# Editing an antibody Fv against a bacterial plasmid stabilization system protein

Target sequence: MIFSFHPEAKEEFDKAIEYYENIAPGLGYDFALEVHSAIKRSIEHPNAWAVLYEDVRRSLVRRFPYGVLYSKEPAEIFILAVMNLHRNPGYWKKRK

Starting Fv: VH: QVQLQESGPGLVKPSQTLSLTCSFSGFSLSKDRVNVGWIRQPSGKGLEWLAYILSSDTKFYNPSLKSRLTISKDTSKNQVSLKITSVTAADTAVYFCARGPHILFDYWGQGTLVTVSS VL: DIQMTQSTSSLSASVGDRVTITCRASQRIDDLLAWYQQKPGKAVKLLIYYADILQSGVPSRFSGSGSGTDYTLTISSLQQEDFATYFCQQSGSLPWTFGQGTKLEIK

Co-folded model of the target and the binder:
Amino acid sequence: MIFSFHPEAKEEFDKAIEYYENIAPGLGYDFALEVHSAIKRSIEHPNAWAVLYEDVRRSLVRRFPYGVLYSKEPAEIFILAVMNLHRNPGYWKKRK
Amino acid sequence: QVQLQESGPGLVKPSQTLSLTCSFSGFSLSKDRVNVGWIRQPSGKGLEWLAYILSSDTKFYNPSLKSRLTISKDTSKNQVSLKITSVTAADTAVYFCARGPHILFDYWGQGTLVTVSS
Amino acid sequence: DIQMTQSTSSLSASVGDRVTITCRASQRIDDLLAWYQQKPGKAVKLLIYYADILQSGVPSRFSGSGSGTDYTLTISSLQQEDFATYFCQQSGSLPWTFGQGTKLEIK
Repeated sequence: MIFSFHPEAKEEFDKAIEYYENIAPGLGYDFALEVHSAIKRSIEHPNAWAVLYEDVRRSLVRRFPYGVLYSKEPAEIFILAVMNLHRNPGYWKKRK
Repeated sequence: QVQLQESGPGLVKPSQTLSLTCSFSGFSLSKDRVNVGWIRQPSGKGLEWLAYILSSDTKFYNPSLKSRLTISKDTSKNQVSLKITSVTAADTAVYFCARGPHILFDYWGQGTLVTVSS
Repeated sequence: DIQMTQSTSSLSASVGDRVTITCRASQRIDDLLAWYQQKPGKAVKLLIYYADILQSGVPSRFSGSGSGTDYTLTISSLQQEDFATYFCQQSGSLPWTFGQGTKLEIK
């Protein structure tokens, strides 16, 4: 893969899928699709978004109040967080 | 090196329960937080997705077989299992396990043949 | 369910040929499409994901294209090791579904 998840980012992703699936069948899957679309945009345009901290950027997830926080590494896009945008920013900085 | 290995009974009689196990090396179900799925291929036919389990233990099943399928994982053994109840000849296939970062299967096992026959 | 159709079940070609394999979805899947290579007795190999992103370790002669419902896998210069069966998979909707496969044979 030319992208990978920090383990805590993957946990955030999976827990958000579970959360939305419990609200309505299929909604968790819709969320997963929009996250994957955000990942593809980050692969295609890794420098399109402003840097938030050091080399970390954020691609917004459509339809859902989430962002994909990533850094561009030599061989991949590294996903630091699948972040609920209502949380305090910066908790993911220790994942660098 | 990432490897997945299917293990199954080879031969199962109609109406019995088919049990399959996928064992992993080169990664950890708990630490690497990968998702695992099962796919089957009847002889000379296309692939059919069966089930998928997230690292969070959330499960998705193919609706056409949902009532007969159970996917589970044992992180202490680094294994994922699939059970199919009430098997018929239509369940004769090569069974694959595969892993991926959701919706994608980046590593697959070599498959194990299961024949349902009297 | 989204049906995936590979219109060609078998294709004969020679080493060095440019080969294209097509896959059509019964409805839009927004580039959530993967291509796999299958050889008898071997693990299935992911080639392309997100319709056009090459998987790590896959030779650059493989490429993917398409959008909406119509997708293409291209092998720009066929090699001996490329004779295999190729499947597309959609992940735009559950259940995930595969094309029936295109067997690429030596001419």

The site on the plasmid stabilization system protein included a hydrophobic N-terminal stretch (Met1, Ile2, Phe3, Phe5), a largely charged helical surface from Pro7 to Glu21, and another helical surface from Tyr29 to Glu44. Binder residues below carry VH or VL, unprefixed residues belong to the target, and numbering is sequential along each chain. All structures and outcomes were computed, and none was measured experimentally.

## VL Y50P

Proline replaced VL Tyr50 in CDR-L2, which lay against target Phe3, His36, Ile39, Lys40 and Ile43 and hydrogen-bonded to His36 and, through its backbone, Lys40. The change seemed to hurt predicted binding badly. No reliable pose emerged. Proline probably cost both the aromatic packing and the hydrogen bonds, while constraining the loop.

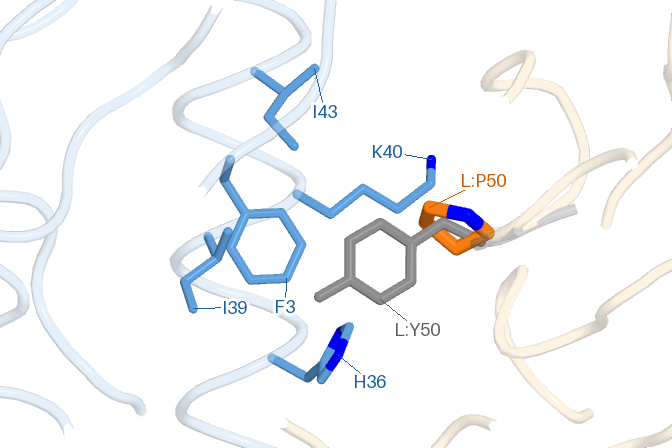
VL Y50P, with the old side chain in gray, the new one in orange, and target Phe3, His36, Ile39, Lys40 and Ile43 in blue. Each close-up shows one of several predicted models, with close polar atoms joined by dashes; the text counts only contacts that most of the models share.

## VH I103D

VH Ile103 in CDR-H3, which rested on Tyr29 and His36, became aspartate. Against the parent sequence, its modelled binding was judged far worse. The aspartate kept only His36, while VH Pro101 lost Met1 and Phe3 and VH Leu104 lost Met1. A carboxylate was probably too costly to bury against this aromatic surface.

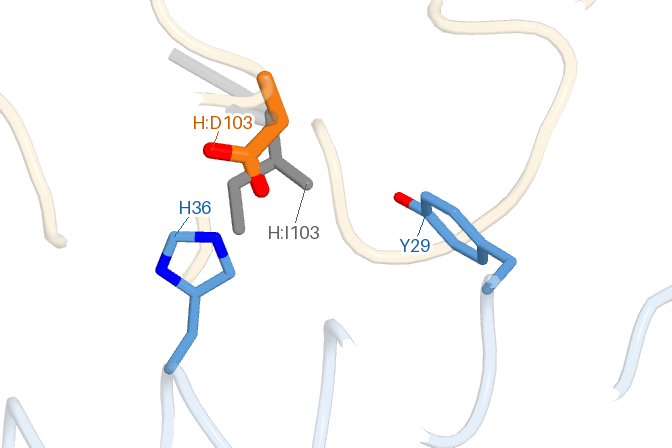
VH I103D beside target Tyr29 and His36.

## VH S56N + P101Y + L104Y

VH Ser56 in CDR-H2 had touched Asp14. In CDR-H3, VH Pro101 had touched Met1, Phe3 and Phe5, and VH Leu104 had touched Met1. For the asparagine and two tyrosines, the computed verdict was strongly unfavorable. VH Asn56 hydrogen-bonded to the Asp14 backbone, but the Fv shifted: VH Tyr101 met Phe5 and Lys10, and VH Tyr104 only grazed Phe3. The rings may have been too bulky.

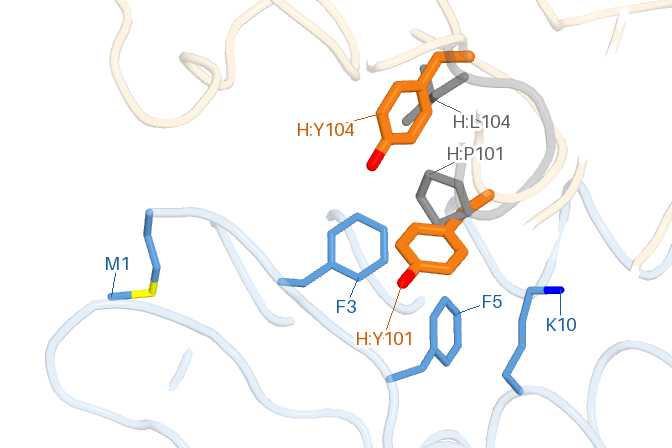
VH P101Y + L104Y with target Met1, Phe3, Phe5 and Lys10.

## VH S55N + VL Y49D + VL G92L

VH Ser55 had hydrogen-bonded to Asp14, framework VL Tyr49 had covered Met1 and Phe3 and bonded to the Ile2 backbone, and VL Gly92 had skimmed Tyr29 and Leu33. With all three replaced, the Fv was predicted to bind much more loosely. Its placement was uncertain. Putting a charge beside the hydrophobic N-terminus was a plausible cause, although no edit was isolated.

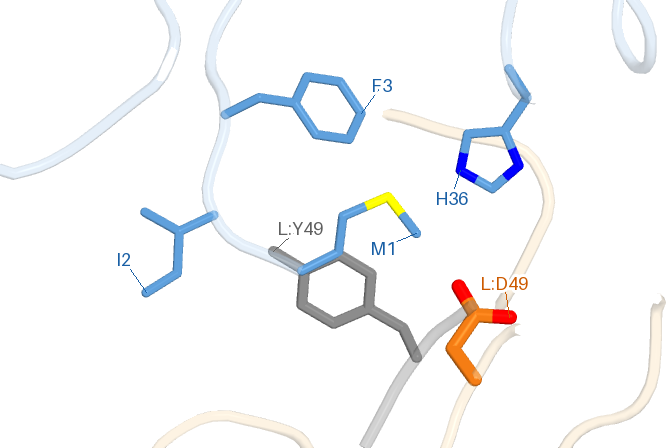
VL Y49D near target Met1, Ile2, Phe3 and His36.

## VH R33S + VH D106M + VL Y50K

This variant replaced VH Arg33 in CDR-H1, which lay along Pro7 and Lys10 and formed a salt bridge with Glu11, together with VH Asp106 beside Met1 and VL Tyr50 between Phe3 and Lys40. The prediction suggested severe harm to binding and offered no dependable pose. Serine may have surrendered packing, and the new lysine may have repelled Lys40.

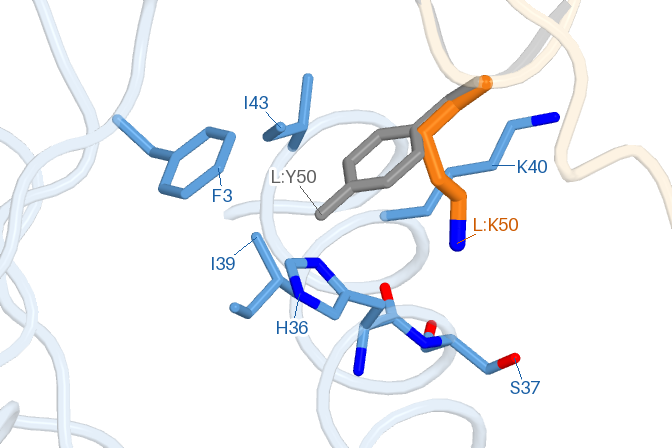
VL Y50K, overlaid on the parent's pose, with target Phe3, His36, Ser37, Ile39, Lys40 and Ile43.

## VH R33E + VH D106G + VL Y50F

The same positions were edited again: VH Arg33 beside Glu11 became glutamate, VH Asp106 beside Met1 became glycine, and VL Tyr50 beside His36 lost its hydroxyl. These changes seemed to weaken predicted binding greatly. The Fv could not be placed with confidence. Repulsion from Glu11, a looser CDR-H3 or a missing hydrogen bond could each have contributed.

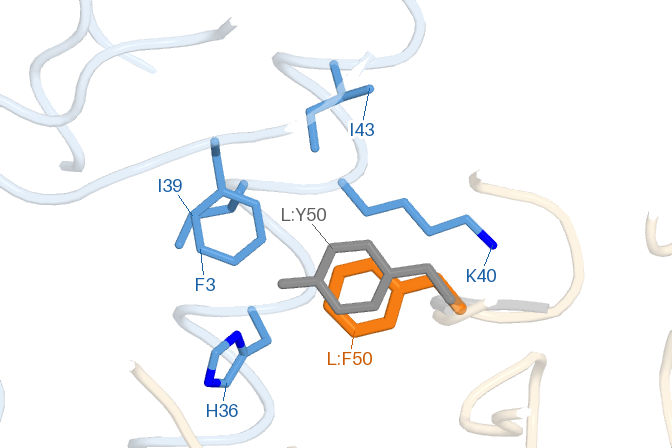
VL Y50F among target Phe3, His36, Ile39, Lys40 and Ile43.

## VL L94K

VL Leu94 in CDR-L3, which sat against Tyr29, became lysine. Compared with the parent sequence, its computed binding was worse. Lysine still reached Tyr29, so the contacts alone did not explain the loss. An uncharged hydrophobic group may suit that ring better.

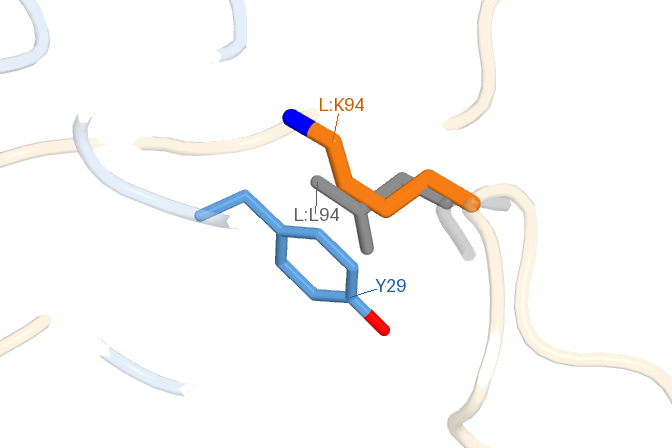
VL L94K next to target Tyr29.

## VH S56H

Histidine replaced VH Ser56, whose only partner was Asp14. The predicted binding verdict was favorable, and the variant became the parent sequence. VH His56 retained Asp14 and added Glu11 and Lys15. The larger side chain probably covered helical surface that serine could not reach.

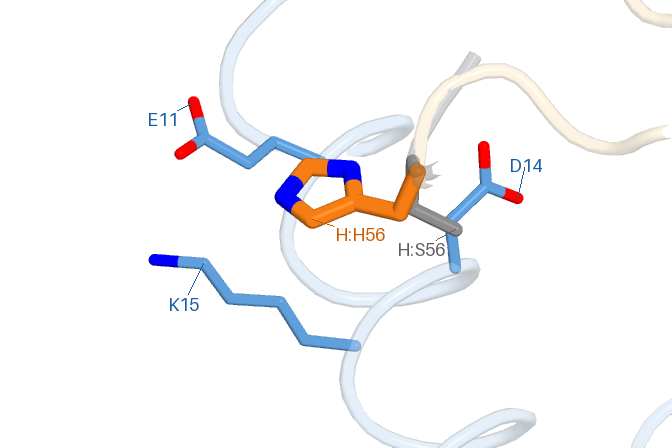
VH S56H with target Glu11, Asp14 and Lys15.

## VL Y50D + Q55I + L94F

In the new parent, VL Tyr50 spanned Phe3, His36, Lys40 and Ile43, VL Gln55 hydrogen-bonded to the Met1 backbone, and VL Leu94 touched Tyr29. Once all three were edited, the Fv was expected to bind more loosely. VL Asp50 kept Lys40 and a hydrogen bond to His36 but lost Phe3 and Ile43. VL Ile55 touched Met1 without a hydrogen bond, and VL Phe94 stayed on Tyr29. The salt bridge from VL Asp31 to Lys40 also disappeared. These losses apparently outweighed new CDR-H3 contacts.

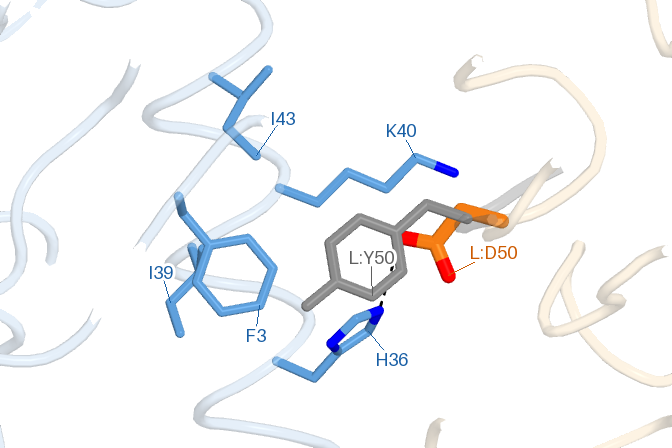
VL Y50D facing target Phe3, His36, Ile39, Lys40 and Ile43.

## VH R33H

VH Arg33, which contacted Lys10 and paired with Glu11, became histidine. The edit seemed not to matter for predicted binding and was not kept. VH His33 lay against Pro7, Lys10 and Glu11 and preserved the backbone hydrogen bond to Lys10. The salt bridge thus appeared dispensable when packing remained.

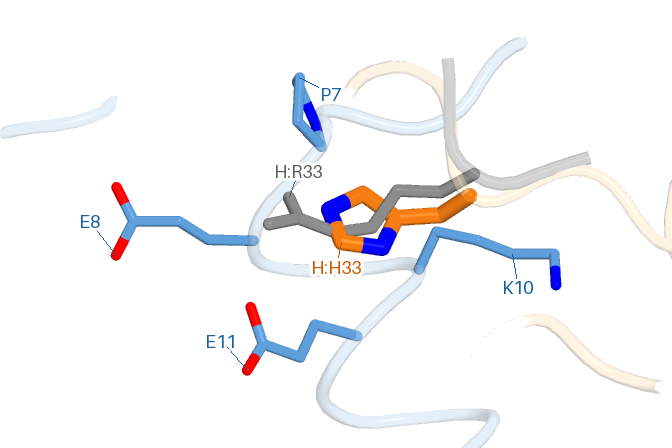
VH R33H alongside target Pro7, Glu8, Lys10 and Glu11.

## VH R33Y + N35D + H56T

VH Arg33 had paired with Glu11, VH Asn35 in CDR-H1 had hydrogen-bonded to Lys10, and VH His56 had covered Glu11, Asp14 and Lys15. The combined change seemed to help modelled binding, and all three edits were carried forward. VH Tyr33 rested on Pro7, Lys10 and Glu11, and VH Thr56 on Asp14, Lys15 and Glu18. VH Asp35 formed a salt bridge with Lys10, though close to the like-charged Asp14. That bridge may have helped, but its share could not be separated.

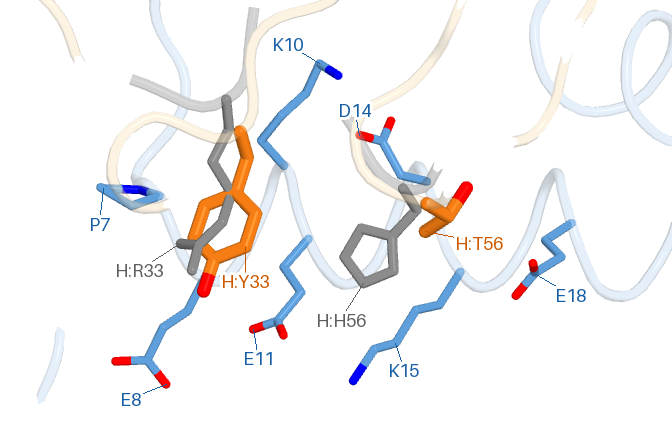
VH R33Y + H56T with target Pro7, Lys10, Glu11, Asp14, Lys15 and Glu18.

## VL Y50T + G92Q + S93T

VL Tyr50 had covered Phe3 and the His36 to Ile43 surface, whereas VL Gly92 and VL Ser93 in CDR-L3 had only brushed the Tyr29 area. Set against the parent sequence, the variant was predicted to bind worse. VL Thr50 held only Lys40, and both CDR-L3 positions remained peripheral, making the missing ring the likeliest explanation.

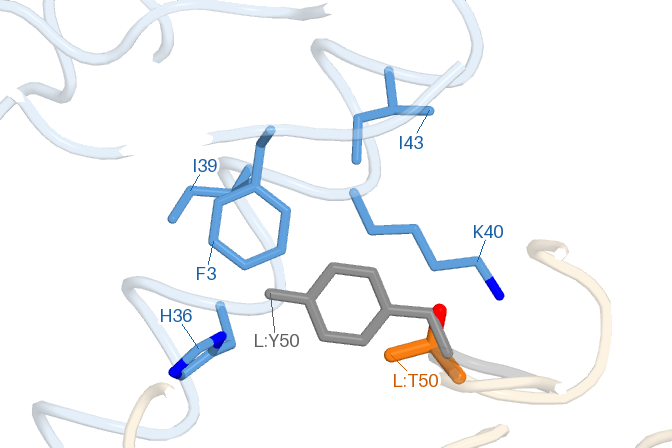
VL Y50T with target Phe3, His36, Ile39, Lys40 and Ile43.

## VH T56I

Isoleucine replaced VH Thr56, which touched Asp14, Lys15 and Glu18. The computed verdict was neutral, so threonine stayed. Isoleucine met the same residues, with some contacts gained and lost elsewhere. Covering this surface seemed to matter more than offering a hydroxyl.

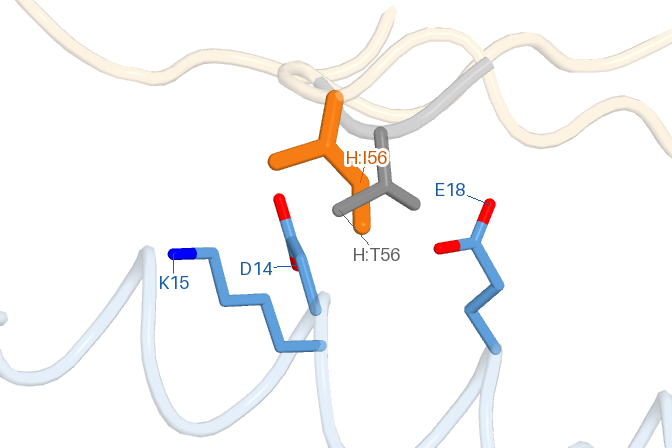
VH T56I against target Asp14, Lys15 and Glu18.

## VH H102V

VH His102 in CDR-H3, then touching Tyr29 and Ala32, became valine. With this edit, the Fv was predicted to bind more tightly, and it became the parent sequence. VH Val102 kept Ala32 and made a backbone hydrogen bond to His36. VH Pro101 also reached His36, and VH Leu104 reached Met1 and Phe3. The compact side chain probably let the whole loop seat better.

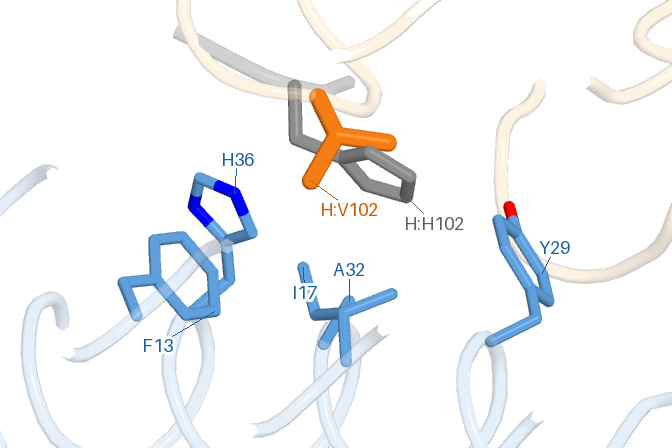
VH H102V among target Phe13, Ile17, Tyr29, Ala32 and His36.

## VH D35Q + VH V102T + VL Y50M

These edits replaced VH Asp35, paired with Lys10, VH Val102 on Ala32, and VL Tyr50 on Phe3, His36, Lys40 and Ile43. The prediction suggested that they hurt binding. VH Gln35 offered Lys10 a hydrogen bond in place of the salt bridge, and VH Thr102 contacted Phe5 and His36. VL Met50 lost Ile43 and the His36 hydrogen bond. Any of these differences might have been responsible.

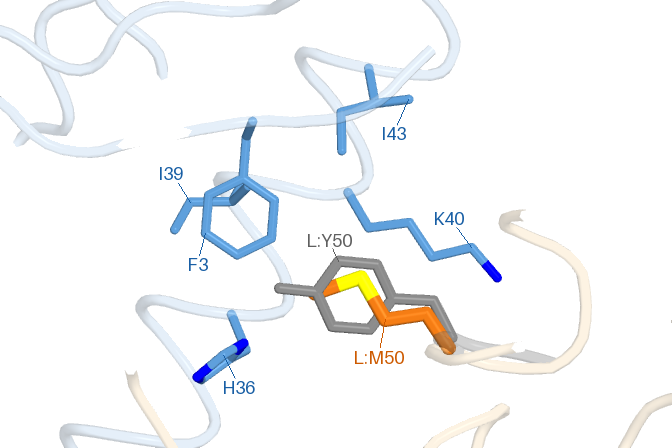
VL Y50M beside target Phe3, His36, Ile39, Lys40 and Ile43.

## VH I103W + L104Y + D106V

In CDR-H3, VH Ile103 had touched Tyr29 and His36, VH Leu104 had touched Met1 and Phe3, and VH Asp106 had touched Met1. Changing them together seemed to hurt computed binding. VH Trp103 added Ala32 and Leu33, but VH Tyr104 and VH Val106 made no lasting contact, and VH Pro101 lost Phe3. Extra bulk may have lifted the loop off the target's N-terminus.

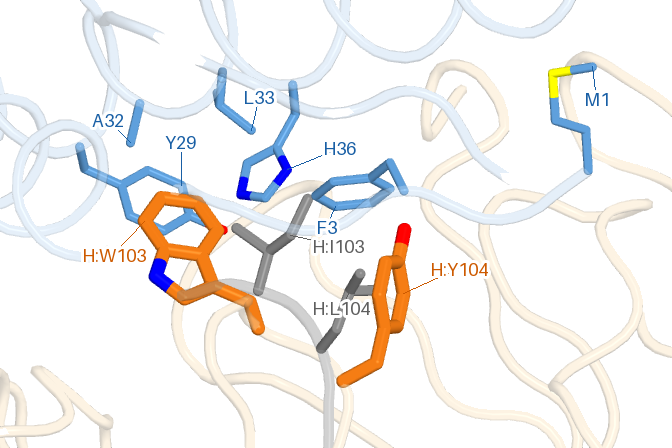
VH I103W + L104Y with target Met1, Phe3, Tyr29, Ala32, Leu33 and His36.

## VH Y33R + VH I103V + VL L32S

VH Tyr33, on Pro7, Lys10 and Glu11, reverted to arginine. VH Ile103, on Tyr29 and His36, became valine, and VL Leu32 in CDR-L1, on Leu33, became serine. Predicted binding was judged about equal to that of the parent sequence, which was retained. VH Arg33 restored the Glu11 salt bridge, VH Val103 kept both partners, and VL Ser32 scarcely reached Leu33. The effects may have been small or may have cancelled.

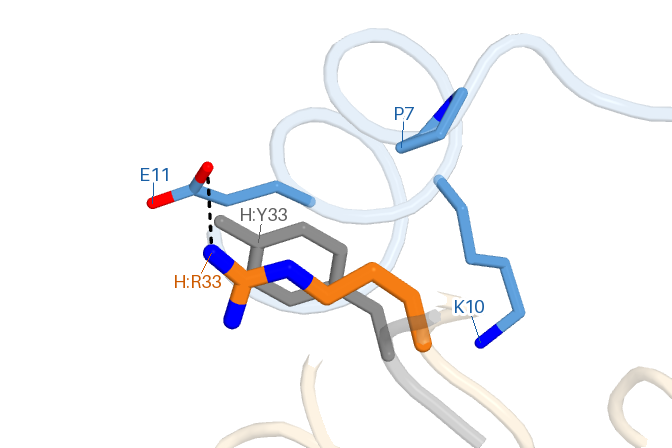
VH Y33R near target Pro7, Lys10 and Glu11.

## The final design and what the target favored

The best design carried VH R33Y + N35D + S56T + H102V. It was predicted to bind far better than the starting Fv, with a confidently modelled interface.

Final Fv: VH: QVQLQESGPGLVKPSQTLSLTCSFSGFSLSKDYVDVGWIRQPSGKGLEWLAYILSTDTKFYNPSLKSRLTISKDTSKNQVSLKITSVTAADTAVYFCARGPVILFDYWGQGTLVTVSS VL: DIQMTQSTSSLSASVGDRVTITCRASQRIDDLLAWYQQKPGKAVKLLIYYADILQSGVPSRFSGSGSGTDYTLTISSLQQEDFATYFCQQSGSLPWTFGQGTKLEIK

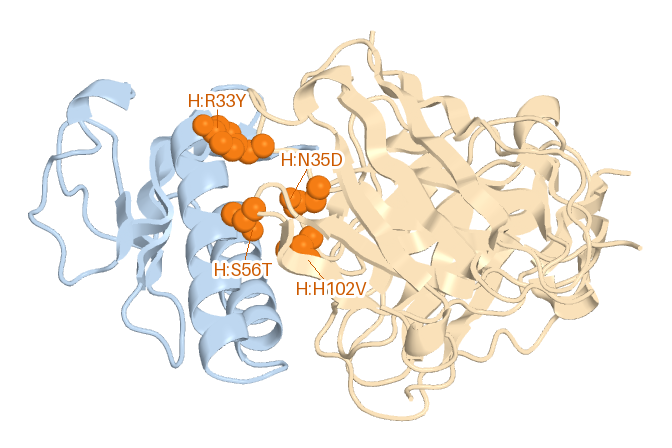
The final complex, with the target in pale blue, the binder in pale orange, and side chains that differ from the start as orange spheres.

The predictions favored keeping VL Tyr50, whose ring spanned Phe3, His36, Lys40 and Ile43 and which hydrogen-bonded to His36. Every variant replacing it fared worse, although only proline was tried alone. VL Tyr49 covered the neighboring N-terminus, and leucine was preferred to lysine at VL 94, beside Tyr29.

In CDR-H3, the predictions favored modestly sized hydrophobic residues: VH Pro101, VH Val102, VH Ile103 (or perhaps valine) and VH Leu104. Along the charged helix, they favored a side chain at VH 56 that reached Lys15, as histidine, threonine and isoleucine did. They accepted tyrosine, histidine or arginine at VH 33, and supported VH Asp35 opposite Lys10, though only in combination with other edits.

The changes to avoid were new charges against Tyr29 or the hydrophobic N-terminus, loss of the tyrosines at VL 49 and VL 50, and, on the evidence of combined edits, large aromatic rings in CDR-H3.